The target here is a siderophore-interacting protein from Actinomycetes, a member of a family that helps bacteria recover iron from the small molecules that carry it. The binder is an 83-residue miniprotein.

Target sequence: MELRVFDHGDGPGARWAREARAGDVVHLMKPQGDFVCRPSGYHLFAGDETASVAFGAMIRGLAGDAPVHTVVEVDTEHEQLPLPGGTVWLHRRGRPAARSGELVAAVAALDLPDRPGTAYLAGEAGTVQMICSHLVRDRGWNRRDVLTKPFWAPGKTGMD

Starting binder sequence: GVTRLRLTPLNGDPPPSADFVVDAAEDDDDDDDEVTLTLTAGNWPPDFPFDDSLTATIIDATPDAIRLRDAAGNEFQLTFVER

Structure prediction before any mutation:
Amino acid sequence: MELRVFDHGDGPGARWAREARAGDVVHLMKPQGDFVCRPSGYHLFAGDETASVAFGAMIRGLAGDAPVHTVVEVDTEHEQLPLPGGTVWLHRRGRPAARSGELVAAVAALDLPDRPGTAYLAGEAGTVQMICSHLVRDRGWNRRDVLTKPFWAPGKTGMD
Amino acid sequence: GVTRLRLTPLNGDPPPSADFVVDAAEDDDDDDDEVTLTLTAGNWPPDFPFDDSLTATIIDATPDAIRLRDAAGNEFQLTFVER
Repeated sequence: MELRVFDHGDGPGARWAREARAGDVVHLMKPQGDFVCRPSGYHLFAGDETASVAFGAMIRGLAGDAPVHTVVEVDTEHEQLPLPGGTVWLHRRGRPAARSGELVAAVAALDLPDRPGTAYLAGEAGTVQMICSHLVRDRGWNRRDVLTKPFWAPGKTGMD
Repeated sequence: GVTRLRLTPLNGDPPPSADFVVDAAEDDDDDDDEVTLTLTAGNWPPDFPFDDSLTATIIDATPDAIRLRDAAGNEFQLTFVER
């Protein structure tokens, strides 16, 4: 018997939830930045398990029929969240989650149109920057077509 | 690892739930009965019962769910999305 133990989560939501008590006040602030879906010829979502829920919500909110390419790295199959459409799932199985060359390689292997789409990159900060660099430098995208939201980095929390 | 959350409005003829991740949690100082959660971008349904932010009191908290009520009496349930 093993209970779901919130102390296995290391995000701010898990910490808050462990300490939440009746009578407490919470302020929920929607994002104030530009990490939102845009009209585009196609969409690319790439990140790790910290991004899965956000990606699901974003994909469900897309208008029209533009193609969606999604690549998500998680530790094992247990962390997979069913996402709309097809997702390329990568599994770390205990390998380091930061600066993931495997995730970058999977994005680089995608058969994307020559014309840029819009990319939504979220998760570990180093990995996000590596994917962004691939799209801009290797595929010729403009940086303005690549949206990034680093959720974490080794030794840090609460990143913008 | 990452806690995923679902916020479900409970009053009237509610829209569907919204899913998100908490990006940051900041305690108010002293008397830390107040915490601000900054949420990720998500697919917020039309007519969701708040625009930019929600201030609510926790009216019940269990390991599986947190019930919230705002000053206007709107109630929400916050649940954890399992992997």

Everything below, poses and outcomes alike, was computed by a model; nothing was measured at the bench.

In the starting pose, the binder laid two of its strands against the target. Strand 3 (around Glu34 to Leu39) and strand 4 (Leu54 to Ile58) formed backbone hydrogen bonds with target residues Gly23 to Met29. Leu37 sat centrally, against the target's Trp16, Val26 and Leu28. Next to these strands, the loop carrying Trp44 and Phe50 leaned on the target's Lys30. Strand 1 reached the target more sparsely, with Thr3 on Ala14 and Arg4 on Val53.

Each mutant below carried two or three edits and was compared with the template, meaning the best design so far.

## Mutant 1: Thr57Arg and Pro63Val

Thr57, on strand 4, rested on the target's Gly23. Pro63, in a loop, made only slight contact with the target's Phe6.

With Thr57Arg and Pro63Val, the predicted hold of the binder on the target loosened, and the template stayed as it was. The model gave no pose it trusted, so the new contacts can't be read. One possible reason is that arginine, long and charged, fitted poorly where a small threonine had met a glycine.

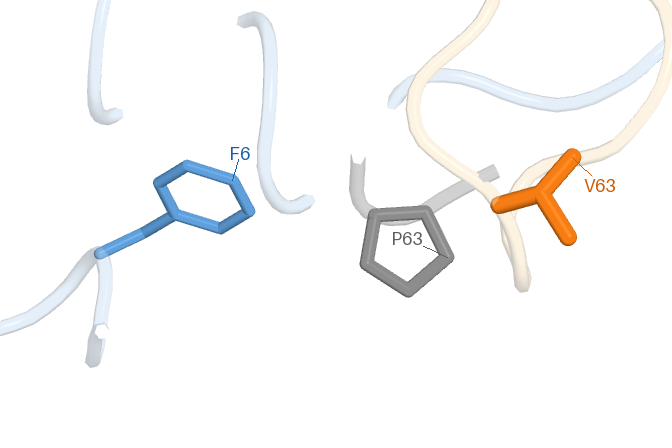
Close-up of Pro63Val near the target's Phe6, with the old side chain in gray, the new one in orange and the target in blue. These views use one predicted model apiece and draw its polar contacts as dashes; the discussion ignores those that don't recur across predictions.

## Mutant 2: Thr38Phe and Leu78Val

Thr38, on strand 3, only grazed the target's Met29. Leu78, on strand 6, packed against Trp16.

Relative to the template, Thr38Phe with Leu78Val made the binder a better predicted binder of the target, and this mutant became the new template. The pose shifted. Phe38 now packed on Met29, and Val78 kept its contact with Trp16. Elsewhere, Leu5 gained Gly13, Ile66 gained Ala20, and Ala25 lost Pro12. The larger, nonpolar phenylalanine probably suited Met29 better than threonine did, though the two edits were never separated.

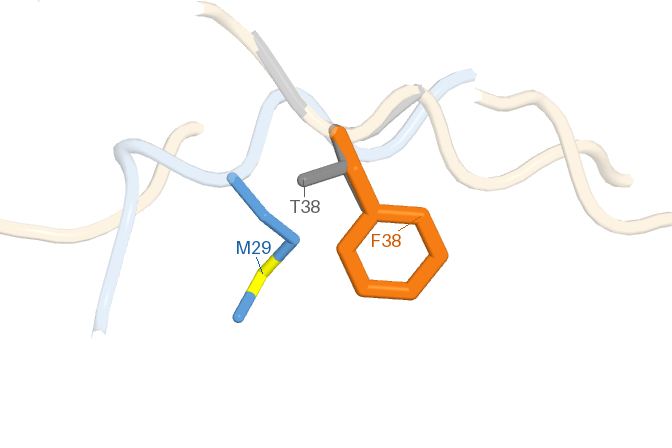
Close-up of Thr38Phe beside the target's Met29.

## Mutant 3: Phe50Tyr, Phe80Val and Glu82Ile

Phe50 packed on the target's Lys30 and hydrogen-bonded to it through its own backbone. Phe80, on strand 6, packed on His8 and Ala17. Glu82 had no steady partner.

Judged against the template, the three edits conferred diminished predicted binding, and the template was kept. No reliable pose came out of the model, so the contacts don't show which edit did the harm.

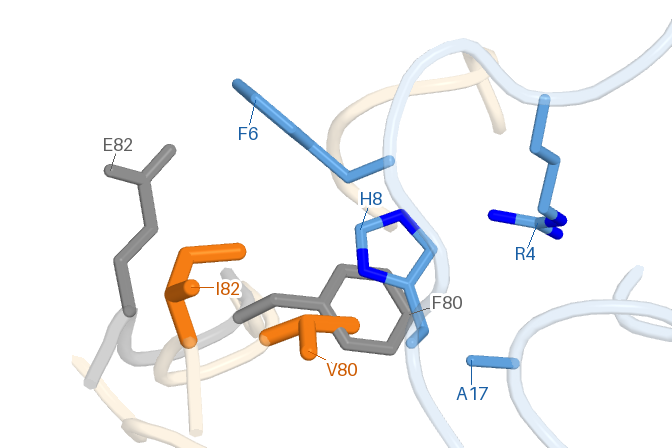
Close-up of Phe80Val and Glu82Ile near the target's Arg4, Phe6, His8 and Ala17.

## Mutant 4: Ile58Val and Phe80Ile

Ile58, on strand 4, packed on Trp16, Ala20, Arg21, Ala22 and Asp24, and its backbone paired with Gly23 and Asp24. Phe80 again covered His8 and Ala17.

It was Ile58Val and Phe80Ile whose consequences were modelled next: predicted binding held, and the template did not change. Val58 kept the backbone pairing and its contacts with Arg21, Ala22 and Asp24, but lost Trp16 and Ala20. Ile80 touched nothing steadily, and Val35 came away from Trp16. The kept backbone bonds may have offset the lost packing.

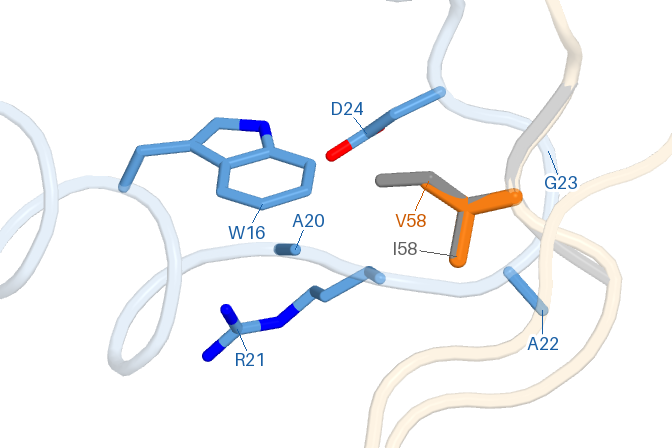
Close-up of Ile58Val among the target's Trp16, Ala20, Arg21, Ala22, Gly23 and Asp24.

## Mutant 5: Thr3Gln and Val35Met

Thr3, on strand 1, hydrogen-bonded through its side chain to the backbone of His8 and Asp10, and packed on Ala14. Val35, on strand 3, packed on Trp16 and paired backbone to backbone with Val25 and His27.

With Thr3Gln and Val35Met, the predicted hold on the target was unchanged, so the template stayed. Gln3 kept Ala14 but lost both hydrogen bonds, while Met35 kept every contact of the old valine. Methionine is also nonpolar, which probably explains why Trp16 accepted it.

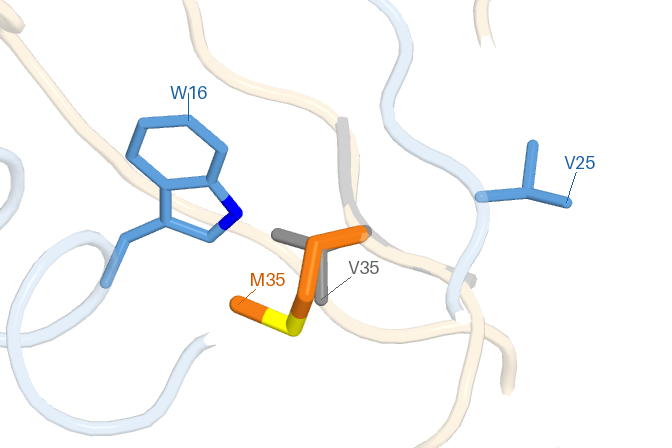
Close-up of Val35Met beside the target's Trp16 and Val25.

## Mutant 6: Leu7Phe, Glu34Asp and Asp52Ser

Leu7, on strand 1, packed on Leu28. Glu34, at the start of strand 3, packed on Val25 and His27 and hydrogen-bonded to His27. Asp52, in a loop, formed a salt bridge with Arg143 and a backbone bond with Lys30.

Relative to the template, the triple edit made a poorer predicted binder, and it was not carried forward. The model was not sure enough of a pose to show new contacts. Aspartate is shorter than glutamate and may not have reached His27, but the other two edits could equally be to blame.

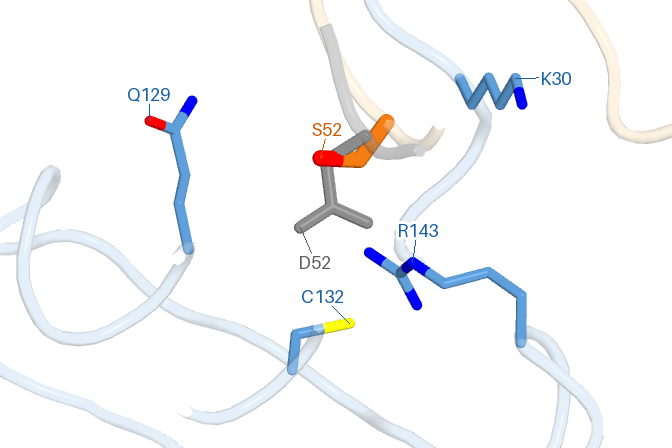
Close-up of Asp52Ser near the target's Lys30, Gln129, Cys132 and Arg143.

## Mutant 7: Val22Ser, Trp44Gln and Phe50Trp

Val22, on strand 2, packed on Pro12 and Gly13. Trp44 and Phe50 both packed on Lys30, and Phe50 also bonded to it through its backbone.

Judged against the template, these edits conferred diminished predicted binding, and the template remained. Again there was no trustworthy pose to inspect. Serine and glutamine offer less nonpolar surface than valine and tryptophan, which may have cost packing.

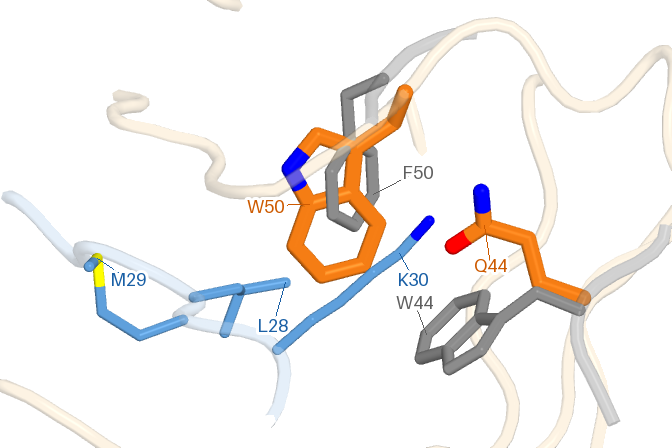
Close-up of Trp44Gln and Phe50Trp near the target's Leu28, Met29 and Lys30.

## Mutant 8: Asp28Leu and Ile58Val

Asp28 belonged to a run of acidic residues in a loop and had no steady contact. Ile58 made the strand 4 contacts described for mutant 4.

It was Asp28Leu and Ile58Val whose consequences came next: predicted binding improved, and this mutant became the template. Leu28 packed on the target's Ser133 and bonded to it through its backbone. Val58 kept Arg21, Ala22, Asp24 and its backbone pairing. Glu34 gained a salt bridge with Arg137, and Asp33 no longer crowded the like-charged Asp24. Val35 lost Trp16 and Phe38 lost Met29. Easing that repulsion may have helped, but neither edit was isolated.

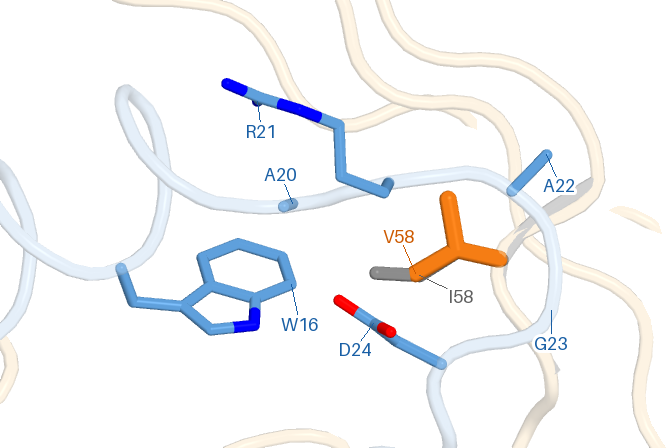
Close-up of Ile58Val among the target's Trp16, Ala20, Arg21, Ala22, Gly23 and Asp24, in the mutant that also carried Asp28Leu.

## Mutant 9: Ala24Gly, Ala41Phe and Asp52Pro

Ala24 and Ala41 made only faint contact, with Pro12 and Pro31 respectively. Asp52 shared a backbone bond with Lys30.

With these three edits, the predicted hold loosened, and the template was kept. Pro52 retained the Lys30 bond and packed on Arg144, and Phe38 regained Met29. Phe41, however, touched nothing steadily, and Asp51 lost its backbone bond to Lys30. That loss may have contributed, but the contacts don't settle the matter.

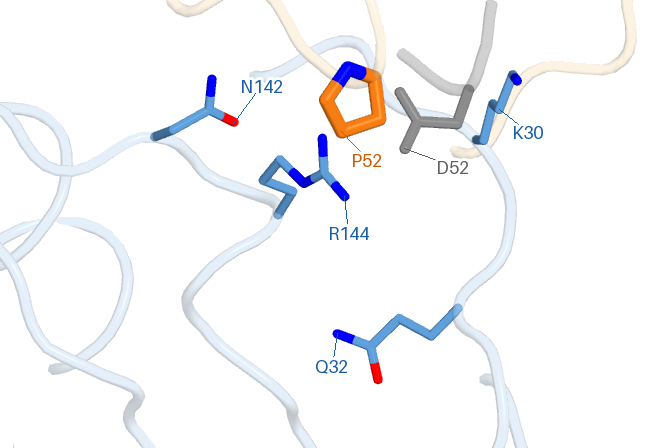
Close-up of Asp52Pro near the target's Lys30, Gln32, Asn142 and Arg144.

## Mutant 10: Asp33Leu and Leu37Lys

Asp33 paired backbone to backbone with Val25. Leu37 packed on Trp16, Val26 and Leu28, and its backbone paired with His27 and Met29.

Relative to the template, Asp33Leu with Leu37Lys made a poorer predicted binder, and the template stood. Leu33 lost its contact. Lys37 formed a salt bridge with Asp160 and packed on His27 and Met29, but gave up Trp16, Val26 and Leu28. Glu34 also lost its contacts with Val25, His27 and Arg137. A charged lysine was probably a poor replacement for leucine against a nonpolar surface.

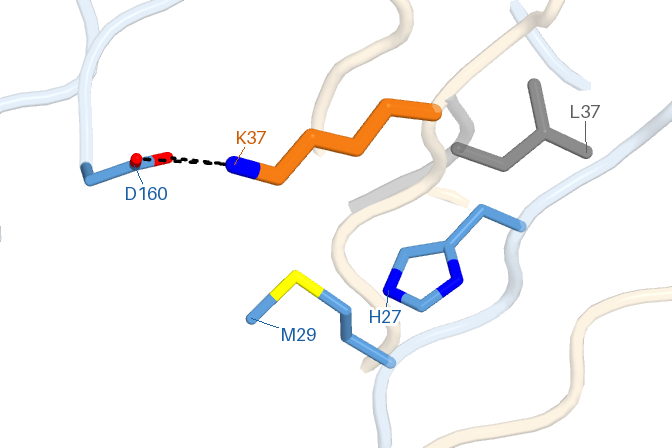
Close-up of Leu37Lys near the target's His27, Met29 and Asp160.

## Mutant 11: Gly42Leu and Val81Leu

Gly42, at the end of strand 3, and Val81, on strand 6, had no steady target contact.

Judged against the template, the pair conferred diminished predicted binding, and was dropped. Neither leucine found a partner. Thr3 lost its bond to Asp10, Leu5 lost Gly13, and Phe50 lost its backbone bond to Lys30. Those losses fit the result, but why they followed is unclear.

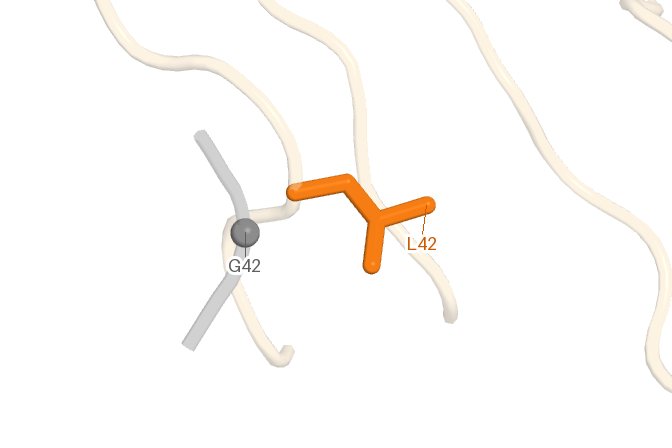
Close-up of Gly42Leu, with no target residue close enough to be drawn.

## Mutant 12: Arg4Phe, Gly42Leu and Asn43Arg

In the template, none of these three residues, on strands 1 and 3, held a steady target contact.

It was this trio whose consequences were modelled next: predicted binding improved by a large margin, and the mutant became the template. The pose shifted. Phe4 packed on Val53, Ala54 and Phe151, Leu42 on Phe35, Ala54 and Met58, and Arg43 on Ala57 and Gly61. Val2 also reached Thr50 and Phe151. Two nonpolar side chains meeting a mostly nonpolar patch is the likely reason, though credit can't be divided among the edits.

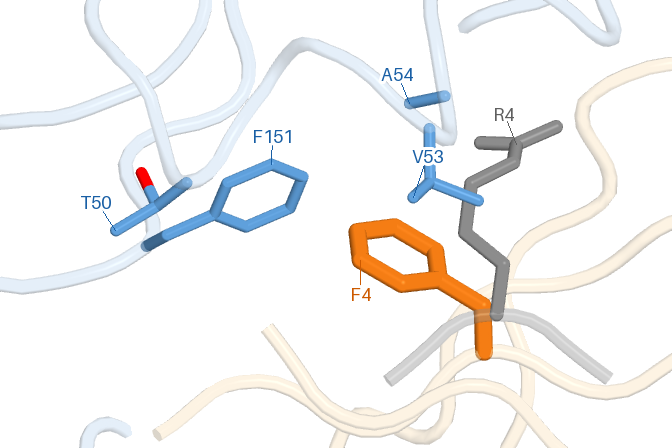
Close-up of Arg4Phe near the target's Thr50, Val53, Ala54 and Phe151.

## Mutant 13: Asp19Glu and Val21Leu

Asp19, on strand 2, packed on Ala57. Val21, on the same strand, packed on Phe151.

With Asp19Glu and Val21Leu, the predicted hold loosened greatly, and the template stayed. Yet Glu19 kept Ala57 and added a salt bridge with Arg60, and Leu21 kept Phe151 and added Lys149. Val2 lost Thr50, Leu39 lost Pro31, and Ala41 lost its backbone bond with Gln32. These modest losses don't fully explain so large a drop.

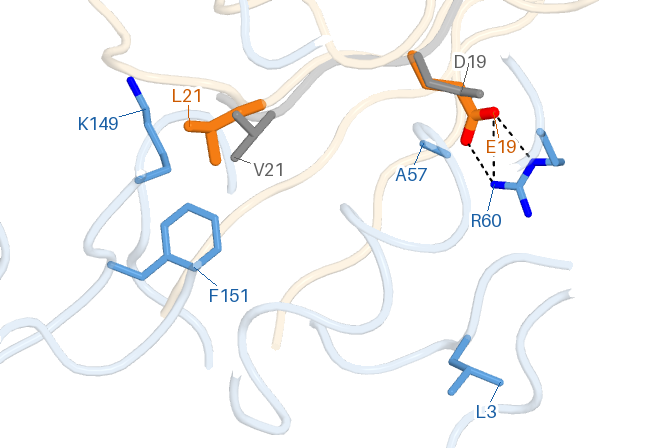
Close-up of Asp19Glu and Val21Leu near the target's Leu3, Ala57, Arg60, Lys149 and Phe151.

## Mutant 14: Glu34Lys and Leu54Gln

Glu34 packed on Val25 and His27 and hydrogen-bonded to His27. Leu54, on strand 4, packed on Leu28 and paired with its backbone.

Relative to the template, Glu34Lys with Leu54Gln made a far poorer predicted binder, and was not kept. Lys34 held only Val25. Gln54 kept the backbone bond but lost its packing, plausibly because a polar side chain suits Leu28 less well.

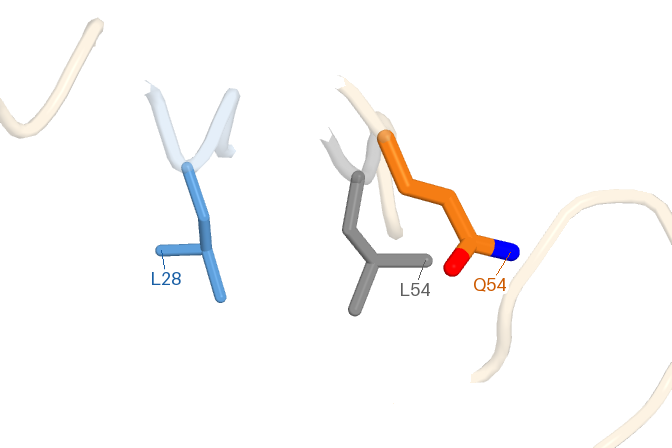
Close-up of Leu54Gln beside the target's Leu28.

## Mutant 15: Leu7Arg and Phe50Asn

Leu7 packed on Leu28, and Phe50 now packed on Leu28 and Pro31.

Judged against the template, the pair conferred diminished predicted binding, and the template was retained. Arg7 had no steady contact, and Asn50 scarcely met Lys30. Leu5 and Phe48 moved onto Leu28, but Phe4 lost Phe151. Both edits put polar side chains where nonpolar ones had packed, which probably hurt.

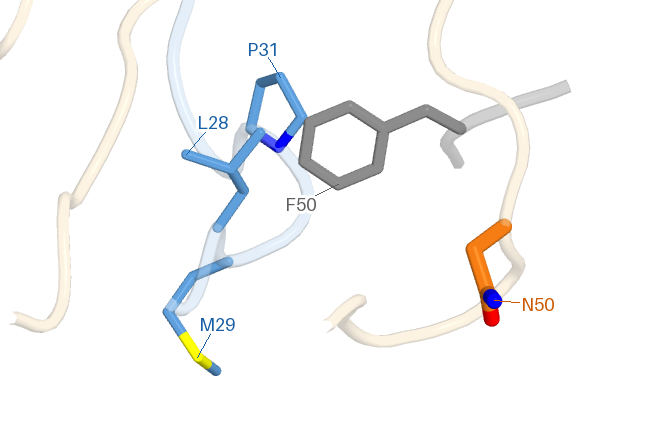
Close-up of Phe50Asn near the target's Leu28, Met29 and Pro31.

## Mutant 16: Val2Tyr and Asp33Glu

Val2, on strand 1, packed on Thr50 and Phe151. Asp33 shared a backbone bond with Val25.

It was Val2Tyr and Asp33Glu whose consequences were modelled here: predicted binding worsened greatly, and the template stayed. Tyr2 kept Phe151 and hydrogen-bonded to the backbone of Met159, but lost Thr50. Glu33 kept its backbone bond. Ser53 lost its bond to Lys30 and Arg83 lost Val53. The bulkier tyrosine may have disturbed the fit, though the contacts alone don't prove it.

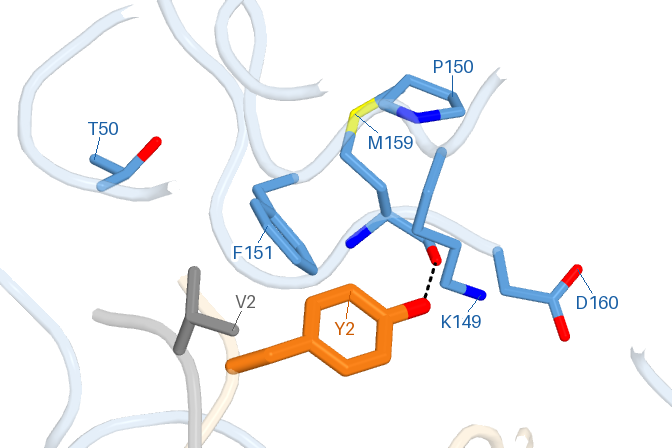
Close-up of Val2Tyr near the target's Thr50, Lys149, Pro150, Phe151, Met159 and Asp160.

## The best design

The best design was mutant 12, predicted to bind far better than the start. It carried Arg4Phe, Asp28Leu, Thr38Phe, Gly42Leu, Asn43Arg, Ile58Val and Leu78Val.

Final binder sequence: GVTFLRLTPLNGDPPPSADFVVDAAEDLDDDDDEVTLFLTALRWPPDFPFDDSLTATVIDATPDAIRLRDAAGNEFQVTFVER

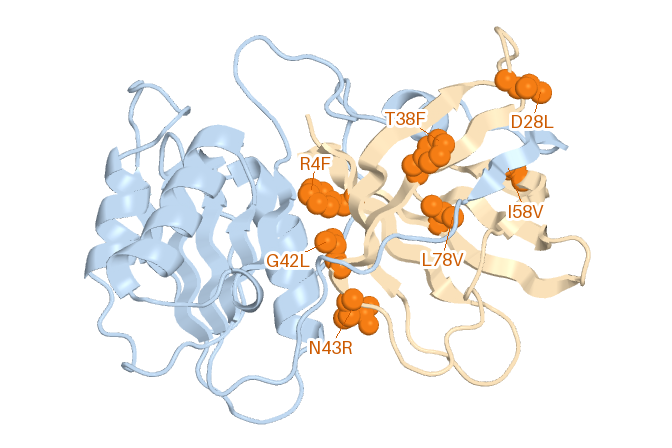
The whole final complex, with the target in pale blue, the binder in pale orange and the side chains that differ from the start as orange spheres.

## What this target wants from a binder

The predictions favored a binder whose strands 3 and 4 pair with target residues 23 to 32, with nonpolar side chains filling in around them. Leu37 belongs against Trp16, Val26 and Leu28, and Leu54 against Leu28; the mutants that put lysine or glutamine there did worse. Position 35 tolerated valine or methionine, and position 58 isoleucine or valine.

The second favored region is the patch formed by Val53, Ala54, Met58 and Phe151, met by Phe4 and Leu42, with Val2 and Val21 alongside. Leu42 seems to depend on its company, since it found no contact when paired with Val81Leu. Larger side chains at 2 and 21 came with large predicted losses, so extra bulk there looks risky.

Glu34 is best kept for His27, as both aspartate and lysine appeared in weaker mutants. Leu7 and Phe50 are also best left alone: every replacement tried was in a mutant that did worse, though always beside other edits. A new salt bridge was no guarantee either, as Asp19Glu and Leu37Lys each gained one in mutants predicted to bind less well.